Mutating a nanobody against a Francisella ABM domain protein

A glutamine projected from a helix of the target, an ABM domain-containing protein from Francisella, toward the first binding loop (CDR1) of a nanobody. Beside that helix lay a hydrophobic patch and the edge of an acidic strand. All structures here were computer models, and the effects on binding were predicted from them rather than measured.

Target sequence: MSEKIIVFVRLDSKNGRNSELYELAKKLIEPINSELGCIHYELGCNKDGTVFEVITFTDENSHKVHMDSKHVQNFLAEIKDLDVEIEIEKFKACT

Starting nanobody: QVQLVESGGGVVQAGGSLRLSCAASGSNFSIIQMAWYRQAPGNVRRLVAAIGSGGGGPNYEDSVRGRFTISRDNAENTVSLQMNSLKPEDTAIYYCNVFVFREDTGIMRNSWGQGTQVTVSS

Numbering runs sequentially along each chain, without an antibody scheme. Initially, CDR1 met target Gln73, CDR2 reached target Asp68, and CDR3 paired with the backbone of target Ile86 and Ile88. All mutations were in the binder, and each design was compared with its parent sequence, the best one found up to that point.

Design 1 introduced p.Gly106Leu in CDR3, where glycine made a backbone hydrogen bond with target Ile88. The mutation left the predicted stability of the complex about unchanged, and the parent sequence was kept. Leucine preserved the bond, which requires no side chain, but added no contact.

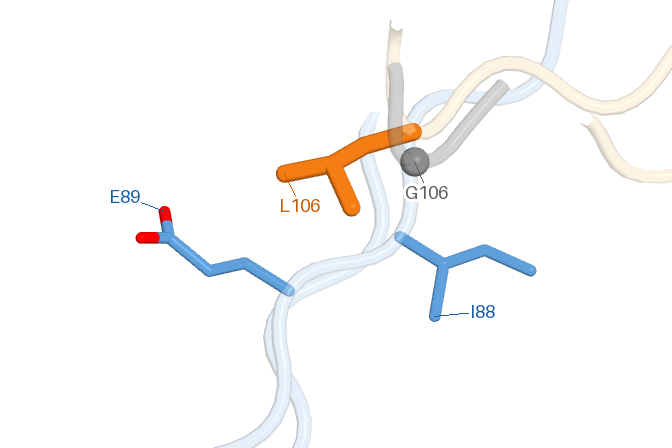
The p.Gly106Leu site near target Ile88 and Glu89, with the old residue gray, the new one orange and target residues blue. Only one of the repeated predictions is pictured each time, with dashes for its possible hydrogen bonds; the text goes by what most predictions agree on, which may be fewer bonds.

Design 2 combined p.Gly106Trp, at the same position, with p.Arg109Thr, replacing an arginine that formed a salt bridge with target Asp83 and lay against Glu85. The models suggested that binding would probably be compromised. Tryptophan kept the backbone bond, but threonine lost the salt bridge, and binder Asn110 released the backbone of target Lys80. These losses may have outweighed new bonds to that lysine.

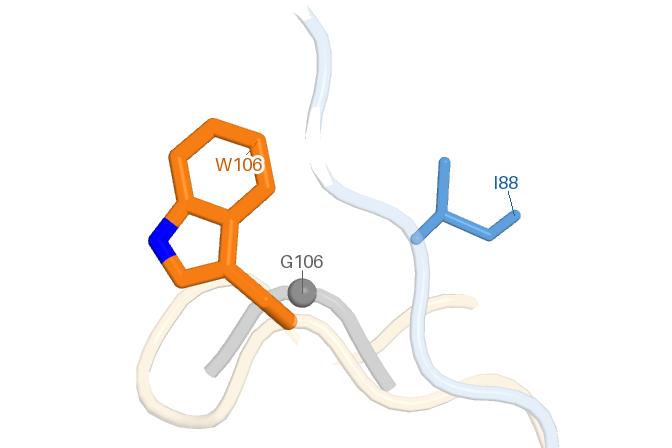
The p.Gly106Trp site beside target Ile88.

Design 3 made p.Phe99Trp in CDR3, where phenylalanine rested on target Leu76 and Ile79. Following this mutation, predicted binding was enhanced, and the design became the parent sequence. Tryptophan retained those contacts, reached target Ile86 and hydrogen-bonded to the backbone of Leu76. Its larger ring and NH donor apparently suited this patch well enough to offset a lost salt bridge between binder Arg45 and target Asp81.

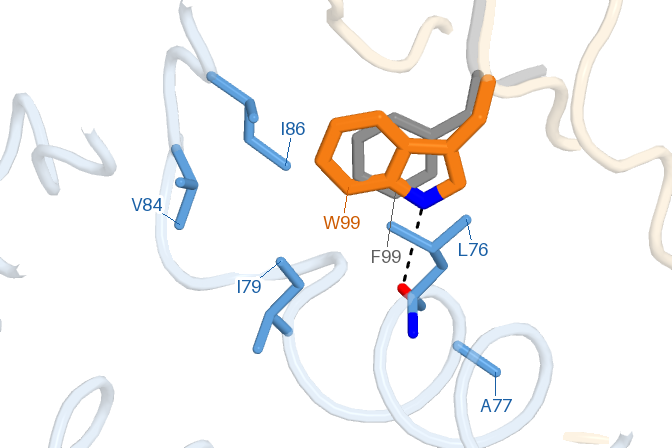
The p.Phe99Trp site among target Leu76, Ile79 and Ile86.

Design 4 carried p.Gly54Ser and p.Gly55Asn in CDR2. The first glycine bonded through its backbone to target Asp68, which the second only grazed. The pair rendered the nanobody a more potent binder in the prediction, and both were carried forward. The backbone bond shifted to Asn55, which also packed against the aspartate, while binder Ser53 gained a bond to it. The loop probably surrounded the carboxylate better.

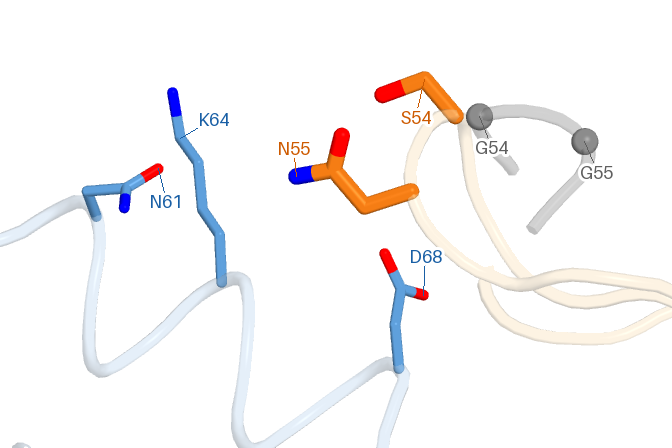
The p.Gly54Ser and p.Gly55Asn sites near target Lys64 and Asp68, with the old binder laid onto the new pose.

Design 5 joined p.Gly52Trp, p.Gly106Pro and p.Arg109Lys. Gly52 skimmed target Asp68 and Gln73, Gly106 paired with target Ile88, and Arg109 bridged to target Asp83 and Glu85. With these mutations, the binder was expected to bind far less tightly. No reliable pose emerged, so the cause was uncertain, although proline lacks the backbone NH used in strand pairing and tryptophan might have crowded the helix.

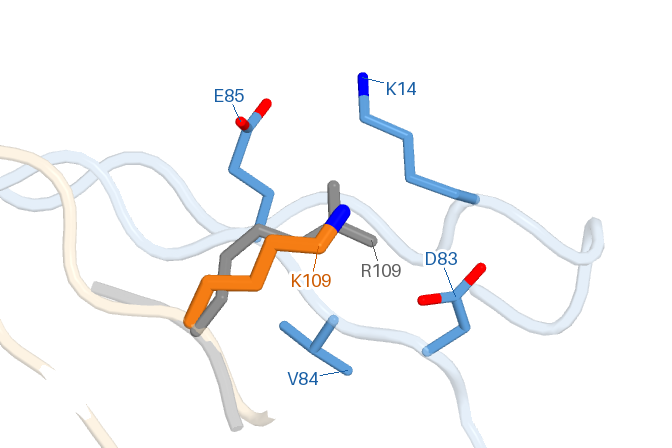
The p.Arg109Lys site near target Asp83 and Glu85.

Design 6 comprised p.Gln33Met, p.Gly106Leu and p.Asn110Trp. Gln33 hydrogen-bonded to target Gln73 and touched Leu76, while Gly106 and Asn110 bonded to the target backbone at Ile88 and Lys80, respectively. The computed outcome was a greatly destabilized complex, with no dependable pose. Since Leu106 alone had been tolerated earlier, suspicion fell on the loss of the amide side chains.

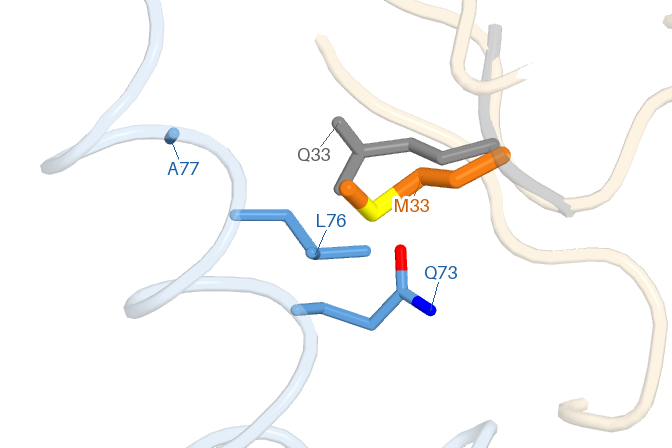
The p.Gln33Met site near target Gln73 and Leu76, with the variant laid onto the earlier pose.

Design 7 brought together p.Asn55Trp, p.Arg109Lys and p.Asn110Tyr, at residues that held target Asp68, the Asp83 and Glu85 pair, and Lys80, respectively. Binding was predicted to be severely compromised. Tyr110 still bonded to target Lys80, but Trp55 lost the backbone bond to target Asp68, and Lys109 bridged only to target Glu85. A weaker hold on both aspartates was a plausible cause.

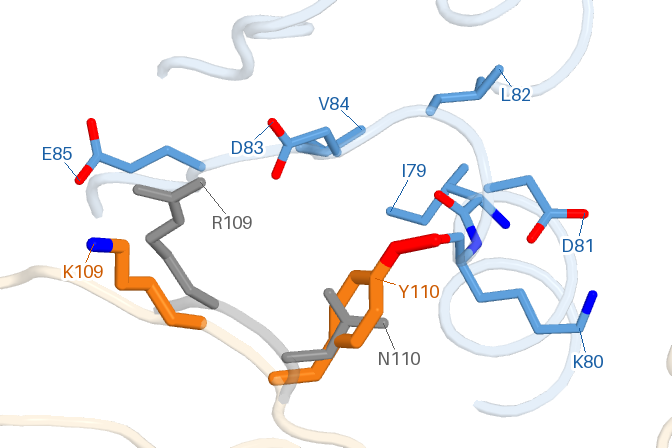
The p.Asn110Tyr and p.Arg109Lys sites near target Lys80, Asp83 and Glu85.

Design 8 contained p.Gln33Leu, p.Gly52His and p.Phe101Ile. Gln33 bonded to target Gln73, Gly52 lay just beside that residue, and Phe101 leaned on target Ile88. Following these mutations, predicted binding was sharply reduced. The binder could not be placed with confidence, but leucine's inability to make glutamine's side-chain hydrogen bonds may have contributed.

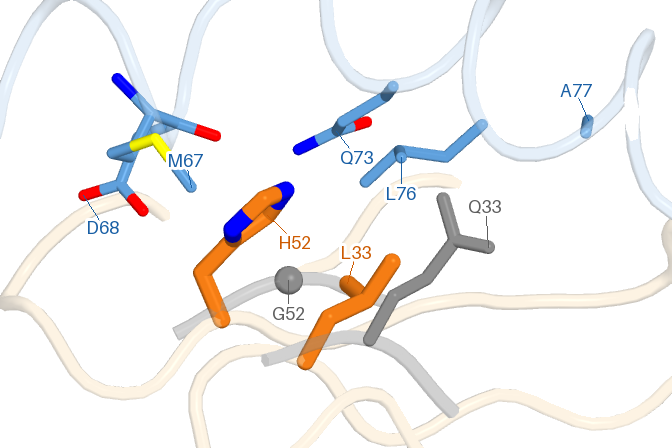
The p.Gln33Leu and p.Gly52His sites near target Asp68, Gln73 and Leu76.

Design 9 introduced p.Ile51Phe, p.Met108Ala and p.Arg109Ser. Ile51 brushed target Gln73, Met108 nestled among target Met67, Leu76, Ile86 and Ile88, and Arg109 engaged the neighbouring acids. The mutations rendered the modelled binder far less potent. Alanine kept the strand pairing but none of methionine's packing, serine lost the salt bridges, and Phe51 made no lasting contact. Backbone pairing seemed insufficient without the side chains around it.

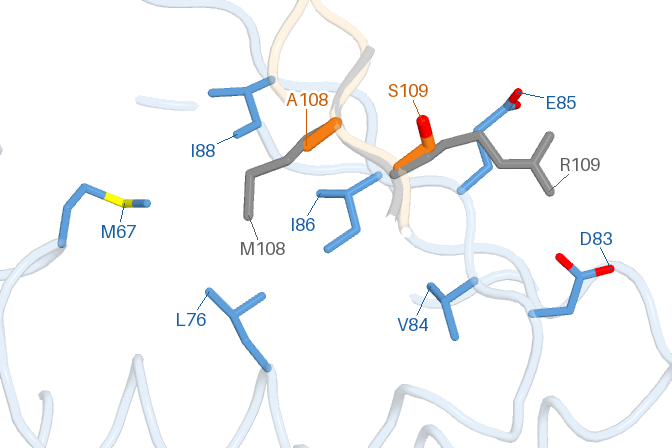
The p.Met108Ala and p.Arg109Ser sites near target Met67, Leu76, Asp83 and Ile86.

Design 10 paired p.Ile51Asn, at the fringe of target Gln73, with p.Ile107Tyr, where isoleucine lay across target Glu85 and Glu87. With both, the binder was expected to bind much less tightly. Tyrosine kept the same partners, whereas binder Ser53 and Asn55 lost their backbone bonds to target Asp68. Ile51 may have supported the shape of CDR2, though it was never mutated alone.

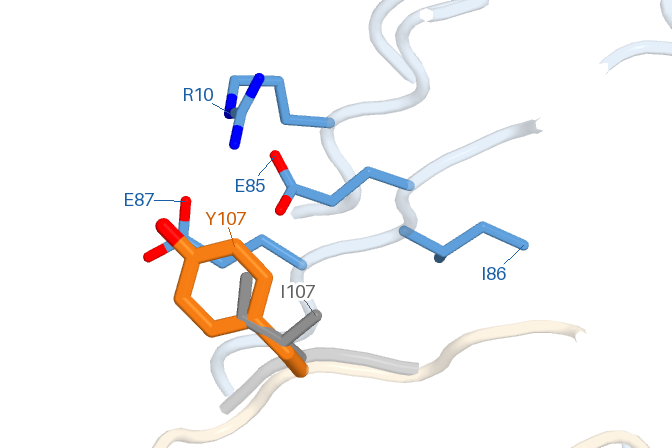
The p.Ile107Tyr site beside target Glu85 and Glu87.

Design 11 carried p.Gly56Asn, p.Gly57Thr and p.Gly106Arg. Gly56 scarcely reached target Asp68, Gly57 had no consistent partner, and Gly106 paired with target Ile88. The predicted outcome was a more stable complex, and this became the parent sequence. Asn56 bonded to the backbone of target Asp68 as Asn55 lost its own bond, and Thr57 remained free. Arg106 kept the pairing and added packing against target Glu89. Either loop could have supplied the gain.

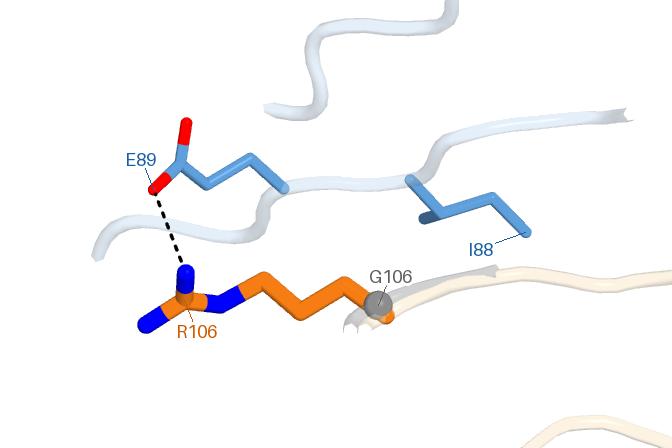
The p.Gly106Arg site beside target Ile88 and Glu89.

Design 12 made only p.Met108Arg, replacing the methionine that filled the target's hydrophobic patch. According to the models, binding would probably be compromised. Arginine preserved the backbone bond and most of the packing but lost target Leu76, and binder Arg106 left target Glu89. A charged group was likely a poor match for these nonpolar surroundings.

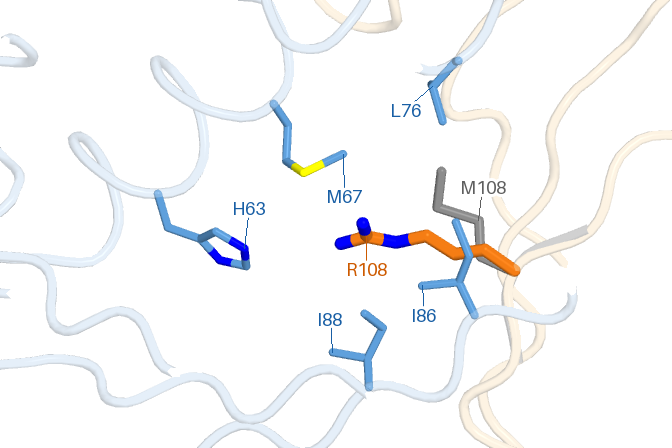
The p.Met108Arg site among target Met67, Leu76, Ile86 and Ile88.

Design 13 combined p.Arg106Phe and p.Asn110Ile. The arginine contacted target Ile88 and Glu89, and the asparagine bonded to the backbone of target Lys80. Following these mutations, computed binding was greatly reduced. Phe106 retained only the strand pairing, Ile110 touched the lysine without bonding to it, and binder Trp112 lost contact with it. Nonpolar replacements appeared ill suited to this charged rim.

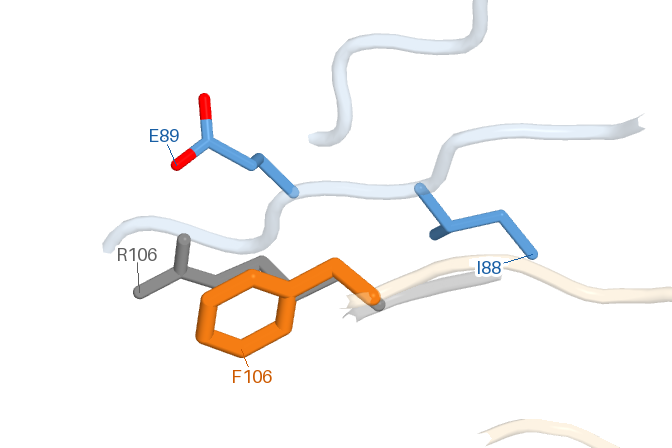
The p.Arg106Phe site beside target Ile88 and Glu89.

Design 14 exchanged neighbours through p.Gly52Ser and p.Ser53Gly. Gly52 had only glancing contact with target Asp68 and Gln73, whereas Ser53 hydrogen-bonded to the aspartate. The exchange rendered the binder neither clearly more nor less potent in the prediction, and it was not adopted. New packing of Ser52 against target Gln73 perhaps balanced the bonds lost at position 53.

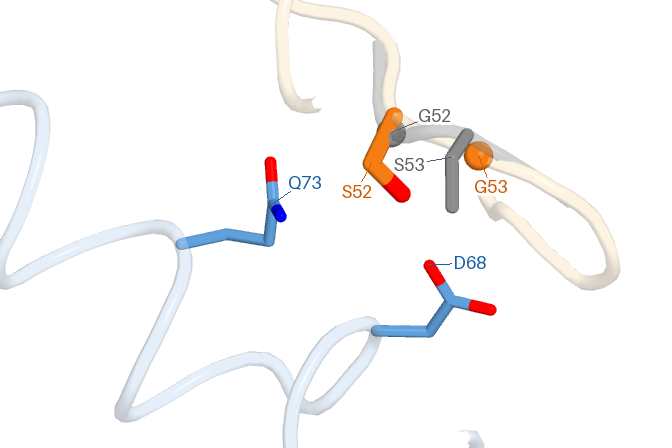
The p.Gly52Ser and p.Ser53Gly sites near target Asp68 and Gln73.

Design 15 repeated p.Gly52Ser and p.Ser53Gly and added p.Pro58Ile, at a proline with no stable target contact. With all three, the binder was expected to bind more tightly, and it became the parent sequence. Ile58 merely grazed target Lys70, but Ser52 and Thr57 now both bonded to target Asp68 and packed against Gln73. Comparison with design 14 pointed to the proline replacement, which may have freed the loop to settle against the helix.

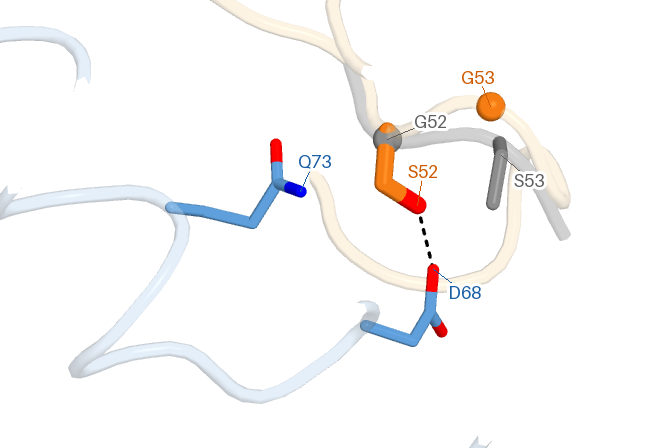
The p.Gly52Ser and p.Ser53Gly sites of design 15, with target Asp68 and Gln73.

Design 16 comprised p.Ser54Arg, p.Arg106His and p.Met108Ile. In this parent, Ser54 bonded to target Asp68, Arg106 bridged to target Glu87 and touched Glu89, and Met108 spanned the hydrophobic patch. The predicted outcome was a less stable complex. Arg54 gained a salt bridge to target Asp68 but approached the like charge of target Lys64. Histidine lost both glutamates, and the shorter isoleucine missed target Met67 and Leu76. Any of these drawbacks could have contributed.

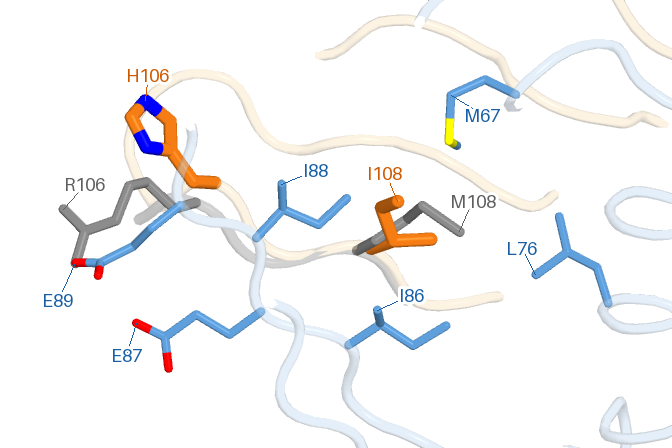
The p.Met108Ile and p.Arg106His sites near target Met67, Leu76, Glu87 and Glu89.

Design 17 contained p.Ser52Arg, p.Phe101Ser and p.Arg109His. Ser52 met target Asp68 and Gln73, Phe101 covered target Ile88, and Arg109 bridged to target Asp83. The models indicated that binding would probably be badly compromised. With no trustworthy pose, crowding at position 52, lost aromatic packing and a lost charge remained only conjectures.

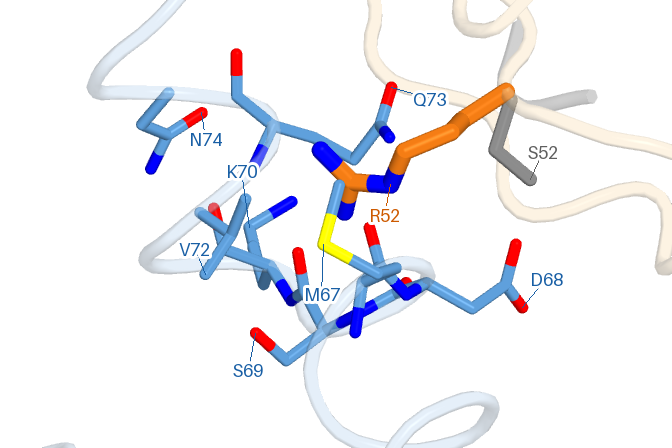
The p.Ser52Arg site near target Asp68 and Gln73, with the variant laid onto the earlier pose.

Design 18 made p.Gln33Asn, where glutamine bonded to both the backbone and side chain of target Gln73. Following the mutation, predicted binding was reduced. Asparagine still touched target Leu76 but lost those bonds, and binder Ile32 also lost its bond to target Gln73. The same amide, on a chain one methylene shorter, apparently could not reach.

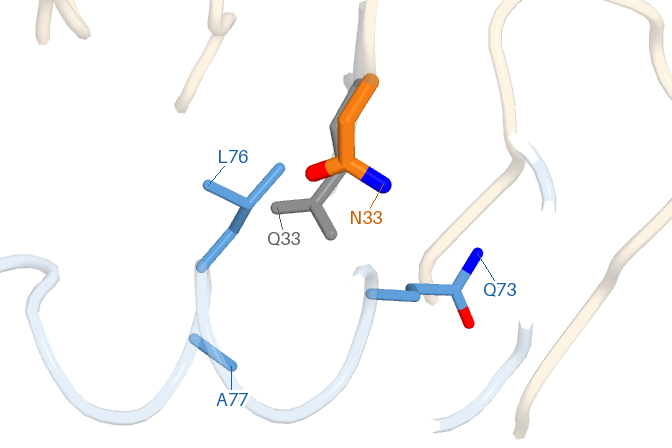
The p.Gln33Asn site near target Gln73, Leu76 and Ala77.

Design 19 joined p.Ile32Trp, p.Ser52Asn and p.Trp99Val. Ile32 bonded through its backbone to target Gln73, Ser52 bonded to target Asp68, and Trp99 covered target Leu76, Ile79 and Ile86. These mutations rendered the binder far less potent in the prediction. Trp32 met target Met67 instead, Asn52 lost the aspartate, and valine abandoned the hydrophobic patch. The damage was probably shared among the loops.

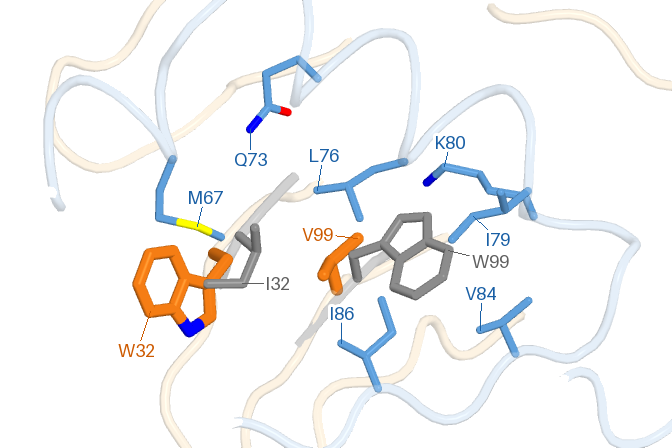
The p.Trp99Val and p.Ile32Trp sites near target Met67, Gln73, Leu76 and Ile86.

Design 15 was the best overall, with a confidently modelled interface and far better predicted binding than the start. It carried p.Gly52Ser, p.Ser53Gly, p.Gly54Ser, p.Gly55Asn, p.Gly56Asn, p.Gly57Thr, p.Pro58Ile, p.Phe99Trp and p.Gly106Arg.

Final sequence: QVQLVESGGGVVQAGGSLRLSCAASGSNFSIIQMAWYRQAPGNVRRLVAAISGSNNTINYEDSVRGRFTISRDNAENTVSLQMNSLKPEDTAIYYCNVWVFREDTRIMRNSWGQGTQVTVSS

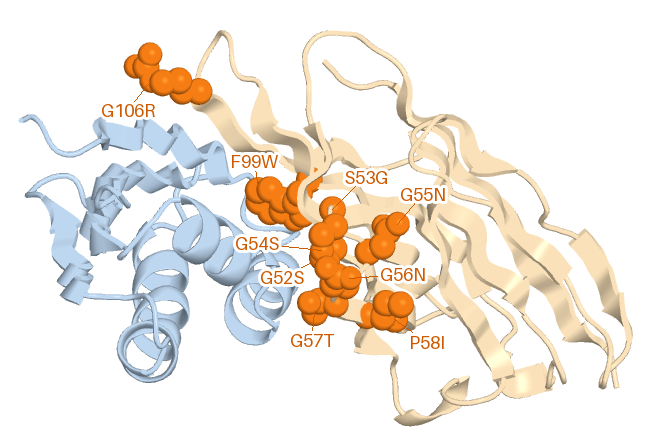
The final complex, with the target pale blue, the binder pale orange and side chains that differ from the start as orange spheres.

The predictions favored a binder that paired CDR3 with the target strand and filled the adjacent hydrophobic patch with tryptophan at position 99 and a long, uncharged methionine at 108. They also favored glutamine at 33, long enough to bond with target Gln73. Single mutations supported each of these three side chains.

Combined mutations suggested further preferences: arginines at 106 and 109 facing the target's acidic residues, asparagine at 110 for the backbone of target Lys80, and phenylalanine at 101 over target Ile88. In CDR2, the models favored small hydrogen-bonding side chains at 52, 54 and 57 around target Asp68, with isoleucine replacing proline at 58. They disfavored a shorter amide at 33 and a charge at 108, along with combinations that replaced Ile51, put bulk at 52 or trimmed the side chains covering the hydrophobic patch.